# A two-helix minibinder against a Streptomyces tetratricopeptide repeat protein

The binder covers a largely helical surface of its target, a tetratricopeptide repeat protein from Streptomyces. One part is rich in charged side chains, especially arginine, while another presents leucine, isoleucine and phenylalanine among polar neighbors. The binder meets this surface with two helices and the loop between them. All structures and outcomes here are computed, and none rests on a binding measurement.

Target sequence: MADRTAAFGADDPGTLRARRSLGSALRGVGDLDGAVAEARAVLEDSVRVLGPDHADTRRGRVDVARYLAENGEPAEGVRLLRALYAGSLAFGPERQGETRSVRHQLVLALEHKGEFREAFDLLDLEIAAEVGTVYGVDEFLGDHIMERLREWRTRLVAAGAASRRPGSAR

Starting binder: MKTKEEQKEIEKKKRIIVDKIFEAAIQQVEVTAFLSDEEQKKAAQEKYQQLDEQMLALKKEYLAIN

Folding the sequences together gives this model.
Amino acid sequence: MADRTAAFGADDPGTLRARRSLGSALRGVGDLDGAVAEARAVLEDSVRVLGPDHADTRRGRVDVARYLAENGEPAEGVRLLRALYAGSLAFGPERQGETRSVRHQLVLALEHKGEFREAFDLLDLEIAAEVGTVYGVDEFLGDHIMERLREWRTRLVAAGAASRRPGSAR
Amino acid sequence: MKTKEEQKEIEKKKRIIVDKIFEAAIQQVEVTAFLSDEEQKKAAQEKYQQLDEQMLALKKEYLAIN
Repeated sequence: MADRTAAFGADDPGTLRARRSLGSALRGVGDLDGAVAEARAVLEDSVRVLGPDHADTRRGRVDVARYLAENGEPAEGVRLLRALYAGSLAFGPERQGETRSVRHQLVLALEHKGEFREAFDLLDLEIAAEVGTVYGVDEFLGDHIMERLREWRTRLVAAGAASRRPGSAR
Repeated sequence: MKTKEEQKEIEKKKRIIVDKIFEAAIQQVEVTAFLSDEEQKKAAQEKYQQLDEQMLALKKEYLAIN
């Protein structure tokens, strides 16, 4: 490890992946300021080294947006995830996992922002997409996974109703 | 015959297991995203299968609660 940077440079793809993992670990221990800072730095270098459309660069954009939403900046996280989601709608079958992941992260970010109507409308799309997938392995597991998704939707609907009443905080 | 408190504790244990099942299902979505090469696809398939096995084990644990 000591001479890897000297031999390959700080920005080789393996080093970028290790730095992305560091960002994820920082998030995991609750250091969200550190996670955002690391994810931003990795994303900047990934654009330069790998290009803007490389899969690792696209993952880096989602990481930045996700960590921002969790770290008290949900408006910026939502803005980034809306753009990523809109772009993902043109993806073919081999990238549908990316669309599903981005949609899920957008629902979470919208919930953080308090945009509950948009969040449960997108969750309805997630629920519809999961019917064919979650029942493919086991009916018991599928039933419980779908129940939890529908429970989440119910909570978002209730939160949306409460936020429209006088005295609600945003 | 179970008391109200015993039944409440059973449902709490079952809820914890269902939460773990749900989190594993979400991880399956995440591991299938952003794949750039065949090596990453193979690793994702292996992790996906591990998560399937984890969820089936959690189902067994759930069904063993009485």

Each candidate is compared with the parent sequence, the best design up to that point.

## 1. K60→E

The first candidate, K60→E, ranks level with the starting design. Neither side chain holds a steady contact with the target from this position in the binder's second helix, which probably explains why reversing the charge matters little. Elsewhere, binder S36 gains a hydrogen bond to target R17.

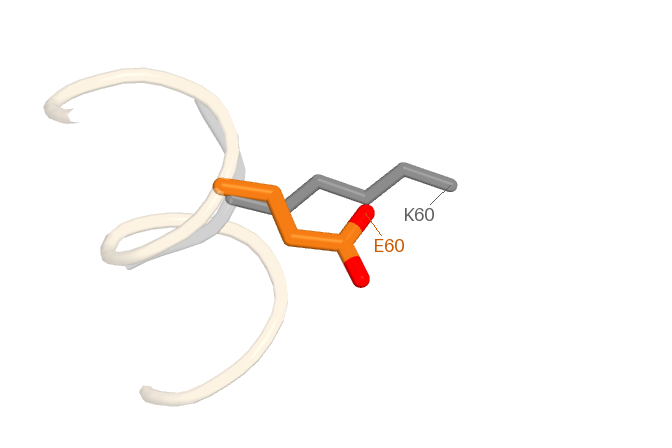
K60→E has no target residue near enough to draw; in close-ups, the old side chain is gray, the new one orange and target residues blue. Only one of the repeated predictions is pictured each time, with dashes for its possible hydrogen bonds; the text counts only contacts that most of the models share.

## 2. L63→M

L63→M leaves predicted binding essentially unchanged. Leucine, late in the second helix, only grazes target F140, whereas the longer methionine rests against it. The added contact brings no evident advantage, and the parent sequence stays.

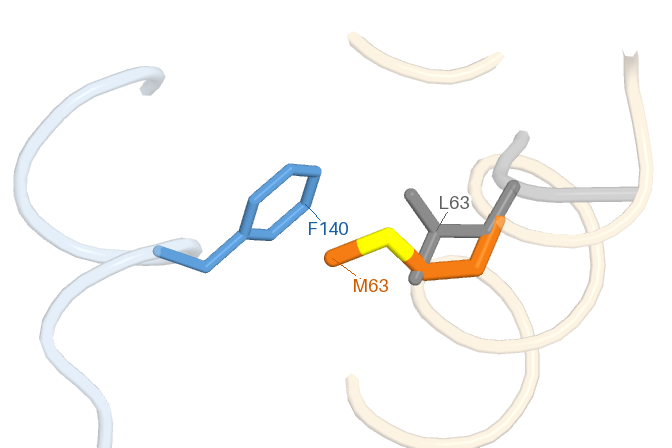
L63→M beside target F140.

## 3. I21→Q

With I21→Q, the candidate ranks far lower. Isoleucine in the first helix lies against the target's hydrophobic L141 and I145. The variant cannot be placed on the target with confidence, so its contacts are unknown. A plausible cause is the cost of burying a polar amide against side chains that offer no hydrogen bonds.

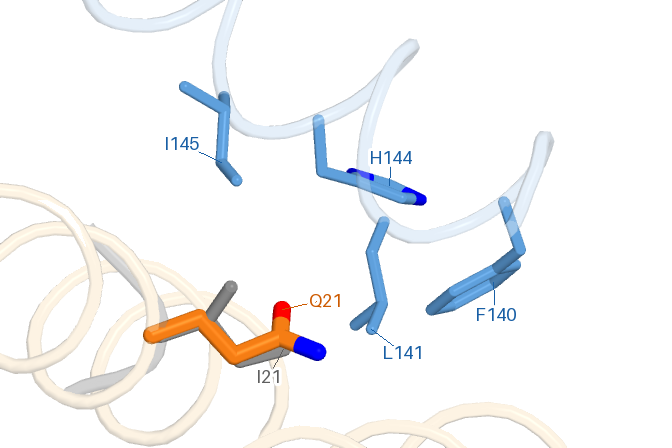
I21→Q, laid onto the parent's pose, with target F140, L141, H144 and I145.

## 4. I21→V

I21→V is predicted to diminish binding. Valine still touches target L141 and I145, but it is a carbon smaller and presumably fills the space less well. Together with the glutamine result, this suggests that both size and hydrophobicity count, and isoleucine is retained.

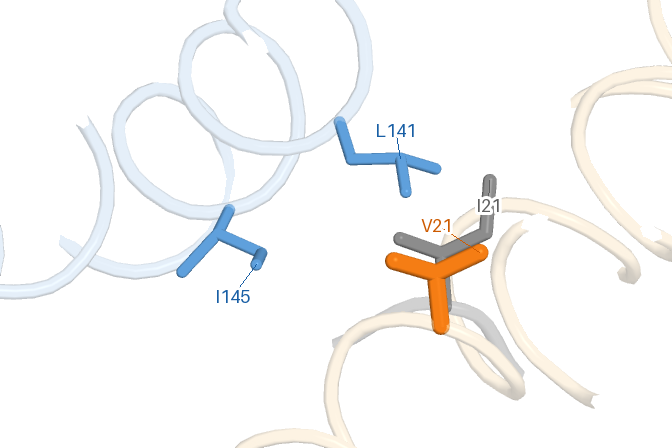
I21→V against target L141 and I145.

## 5. R15→A

R15→A is predicted to boost binding. Arginine in the first helix forms a salt bridge with target E151, but also brings its positive charge close to target R148. Alanine removes both interactions, and a backbone hydrogen bond to R148 appears. Relief of the repulsion may outweigh the lost salt bridge. This candidate becomes the parent sequence.

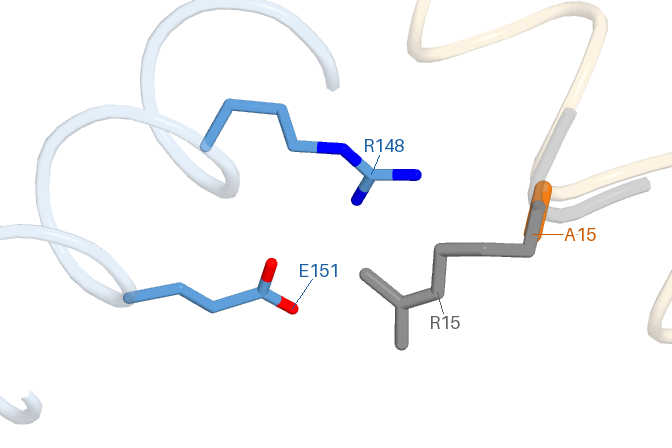
R15→A near target R148 and E151.

## 6. M55→L

The M55→L candidate ranks alongside its parent and is not carried forward. Leucine takes over methionine's contact from the second helix to target L141, although the binder's neighboring L56 loses touch with that residue. Either nonpolar side chain appears adequate.

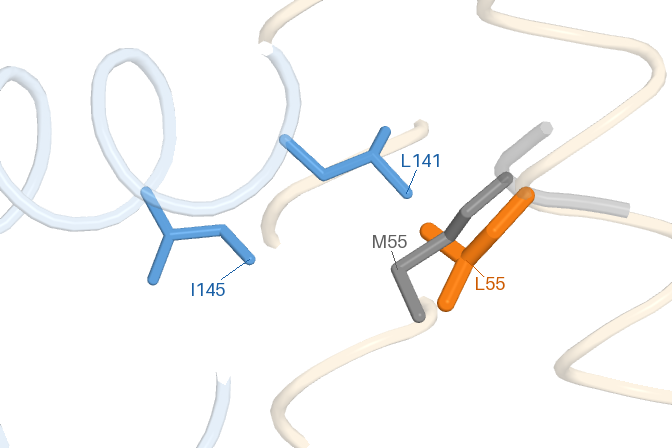
M55→L with target L141 and I145.

## 7. L56→N

L56→N has no clear effect on the predicted stability of the complex. Leucine leans on target D138 and L141, while asparagine hardly reaches them. This second-helix contact seems dispensable, though the parent keeps its leucine.

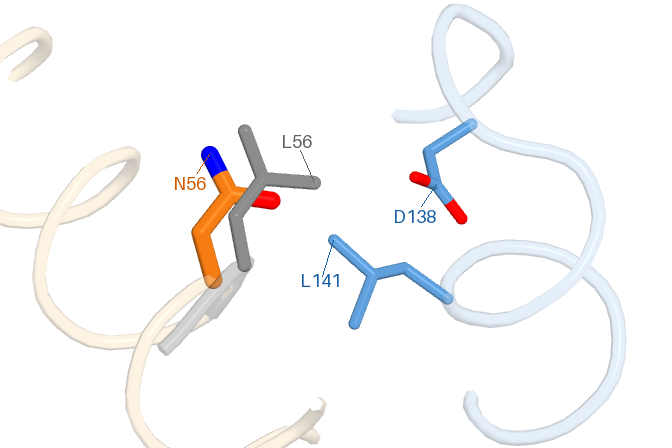
L56→N beside target D138 and L141.

## 8. F22→I

F22→I is expected to give a much weaker binder. The phenylalanine ring projects from the first helix against target I145, R148 and L149, and with isoleucine no reliable bound arrangement emerges. Hydrophobicity alone seems insufficient: a shorter, branched side chain probably cannot replace the ring's reach and flat face.

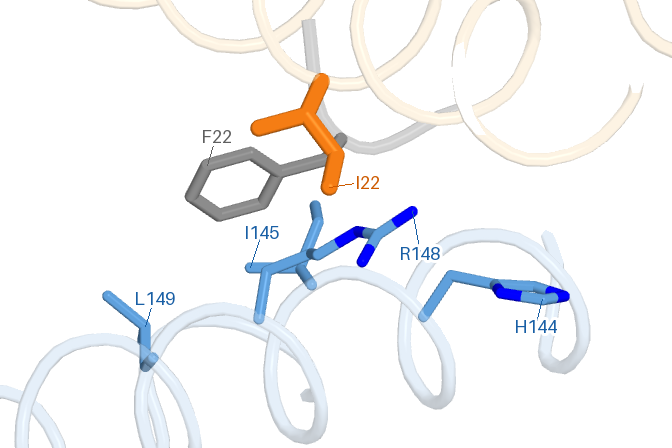
F22→I among target H144, I145, R148 and L149.

## 9. A25→W

A25→W is predicted to stabilize the complex. Alanine, about a turn beyond binder F22, touches only target I145. Tryptophan keeps that contact and extends to target E130, V134 and L149, suggesting that its broad ring fills mostly nonpolar space that alanine leaves open. Binder E30 also regains a hydrogen bond to target Q105 seen in the starting design. The parent sequence now carries R15→A + A25→W.

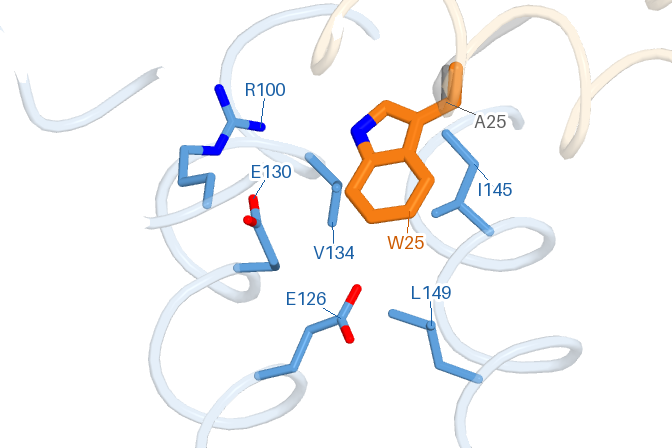
A25→W with target R100, E126, E130, V134, I145 and L149.

## 10. F34→W

F34→W ranks about equal to the new parent. Phenylalanine in the binder's loop lies against target A55, R58, R59, V62 and E98, whereas tryptophan shifts to target R20, A55, D56 and R59. Binder A33, S36 and D37 gain contacts with target E98, R95 and A55, respectively, while binder V29 loses target S101. The loop appears to trade contacts without net benefit, and phenylalanine stays.

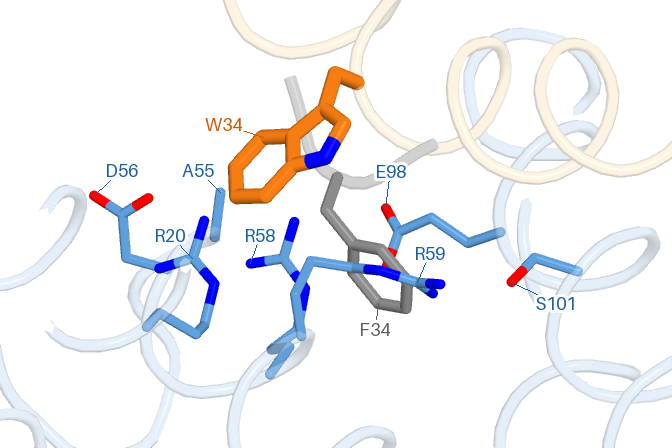
F34→W with target R20, A55, D56, R58, R59, E98 and S101.

## 11. F22→R

The F22→R candidate ranks lower. Arginine keeps the contact with target R148 but gives up those with I145 and L149. Losing this nonpolar packing and placing like charges together are both likely penalties, so the mutation is dropped.

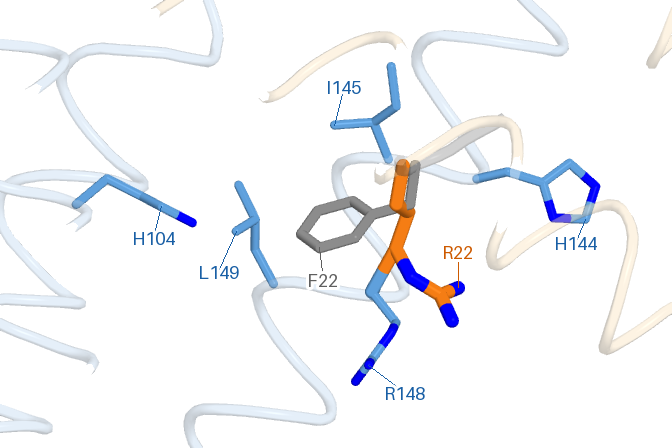
F22→R near target H104, H144, I145, R148 and L149.

## 12. I26→V

Predicted binding holds steady with I26→V, and the parent is unchanged. Both side chains reach from the first helix to target H104. The trimming that carries a cost at binder position 21 is tolerated here, perhaps because the fit is less snug.

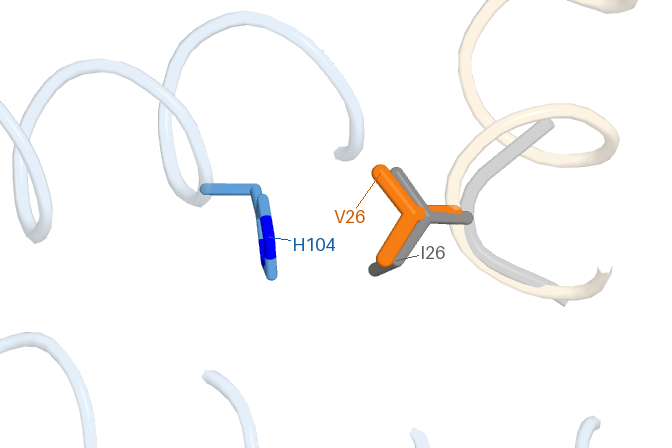
I26→V against target H104.

## 13. D52→N

D52→N neither raises nor lowers the ranking appreciably. Aspartate and asparagine both just brush target V137 from the second helix. With no salt bridge to the target at stake, the charge appears unimportant, and aspartate remains.

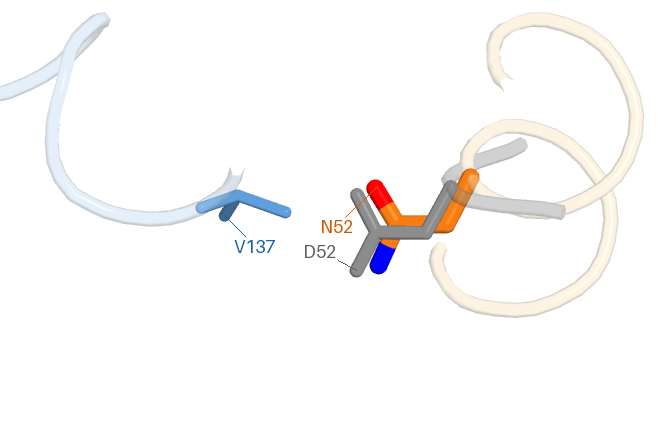
D52→N beside target V137.

## 14. F34→E

F34→E is expected to bind about as well as the parent, which it does not replace. The ring's packing gives way to salt bridges with target R17 and R59. Binder A33 also meets target E98, while binder S36 touches target R95 and hydrogen-bonds to E98. On this arginine-rich surface, polar interactions may compensate for the missing ring.

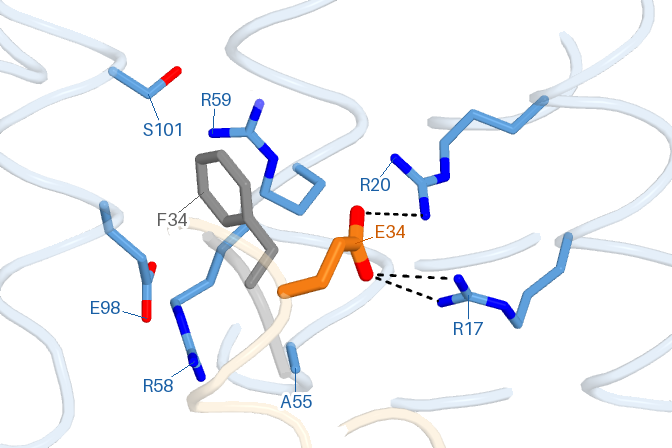
F34→E with target R17, R20, A55, R58, R59, E98 and S101.

## 15. F22→Y

With F22→Y, the ranking hardly moves, and phenylalanine is kept. Tyrosine maintains contact with target R148 and L149, though not I145. Set against the isoleucine and arginine results, this suggests that the aromatic ring is what matters, with room for an added hydroxyl.

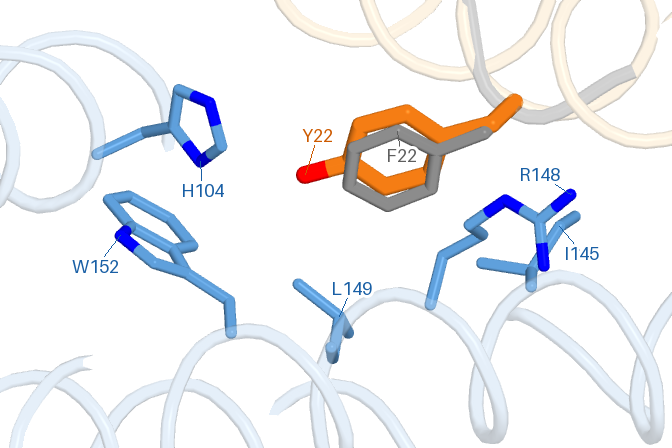
F22→Y among target H104, I145, R148, L149 and W152.

## 16. F34→S

F34→S makes little difference to predicted binding and is not adopted. Serine exchanges the ring's contacts for a hydrogen bond to target R59, and binder A33 and S36 gain the same contacts as in the glutamate variant. Since large, small and acidic replacements all fare alike, the loop seems able to adjust around this position.

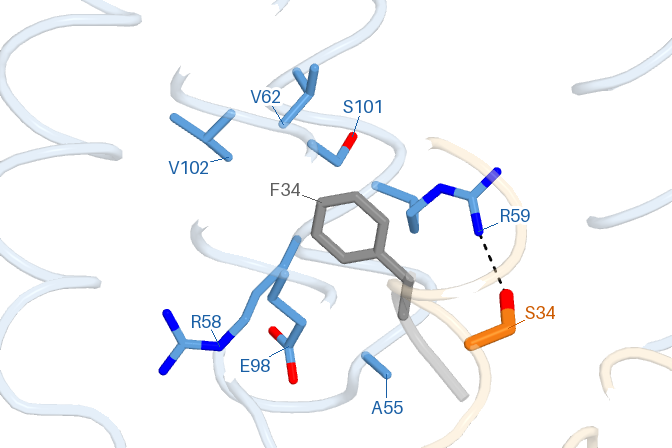
F34→S with target A55, R58, R59, V62, E98, S101 and V102.

## 17. E30→Q

E30→Q ranks on a par with the parent, which stands. Glutamate in the first helix forms a salt bridge with target R66 and a hydrogen bond with Q105. Glutamine only skims these residues and target R59 and S101. The contacts do not explain why the loss costs so little.

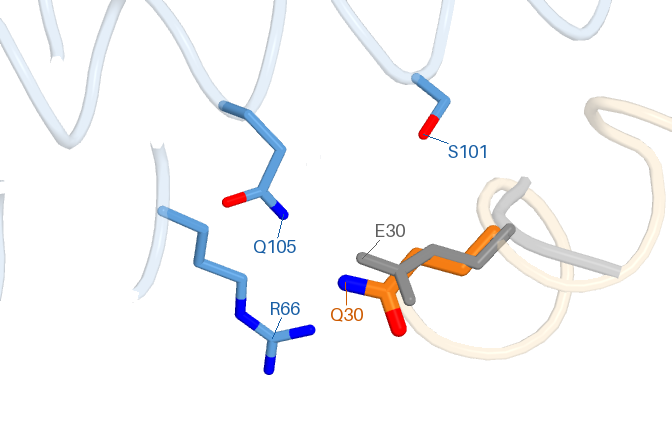
E30→Q near target R66, S101 and Q105.

## 18. Q40→H

Q40→H leaves the complex about as stable in the prediction, so glutamine stays. In the second helix, glutamine touches and hydrogen-bonds to target R17, whereas histidine bonds to target D56. Binder T32 gains a hydrogen bond to the backbone of target G97, and binder S36 engages target R95 and E98. Binder V29 loses target S101, and binder F34 loses target A55 and R58. These exchanges apparently balance.

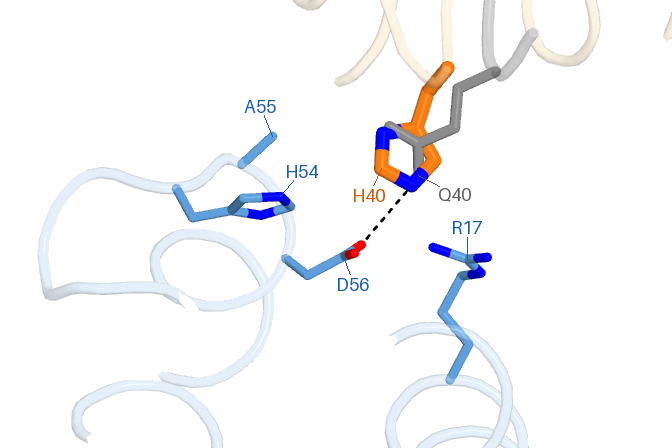
Q40→H with target R17, H54, A55 and D56.

## What this target wants from a binder

The best design is R15→A + A25→W, which ranks far higher than the start and has a confidently predicted interface.

Final binder: MKTKEEQKEIEKKKAIIVDKIFEAWIQQVEVTAFLSDEEQKKAAQEKYQQLDEQMLALKKEYLAIN

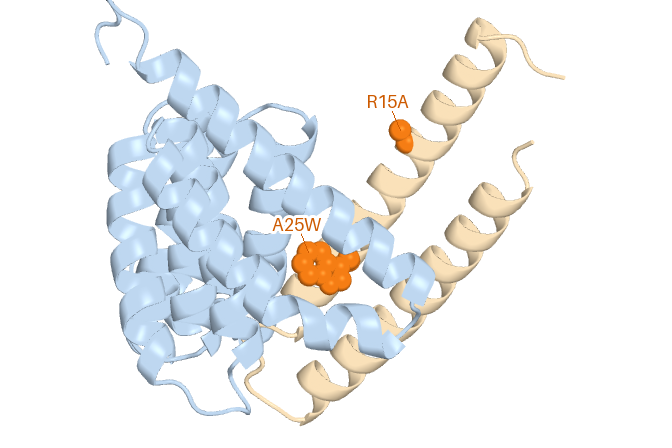
The final complex, with the target pale blue, the binder pale orange and the side chains that differ from the start as orange spheres.

The predictions favor a nonpolar core on the binder's first helix, facing target V134, L141, I145 and L149. They prefer isoleucine at binder position 21, phenylalanine or tyrosine at 22, and tryptophan over alanine at 25. Near target R148, they favor alanine over arginine at binder position 15. Binder V18 and D19 also engage R148, the latter through a salt bridge, but neither is varied here.

Binder positions 26 and 30, loop position 34 and the tested sites of the second helix accept the substitutions tried without clear gain or loss. The changes to avoid, by these predictions, are a smaller or polar side chain at 21, loss of the aromatic ring at 22, and positive charge beside the target's R148.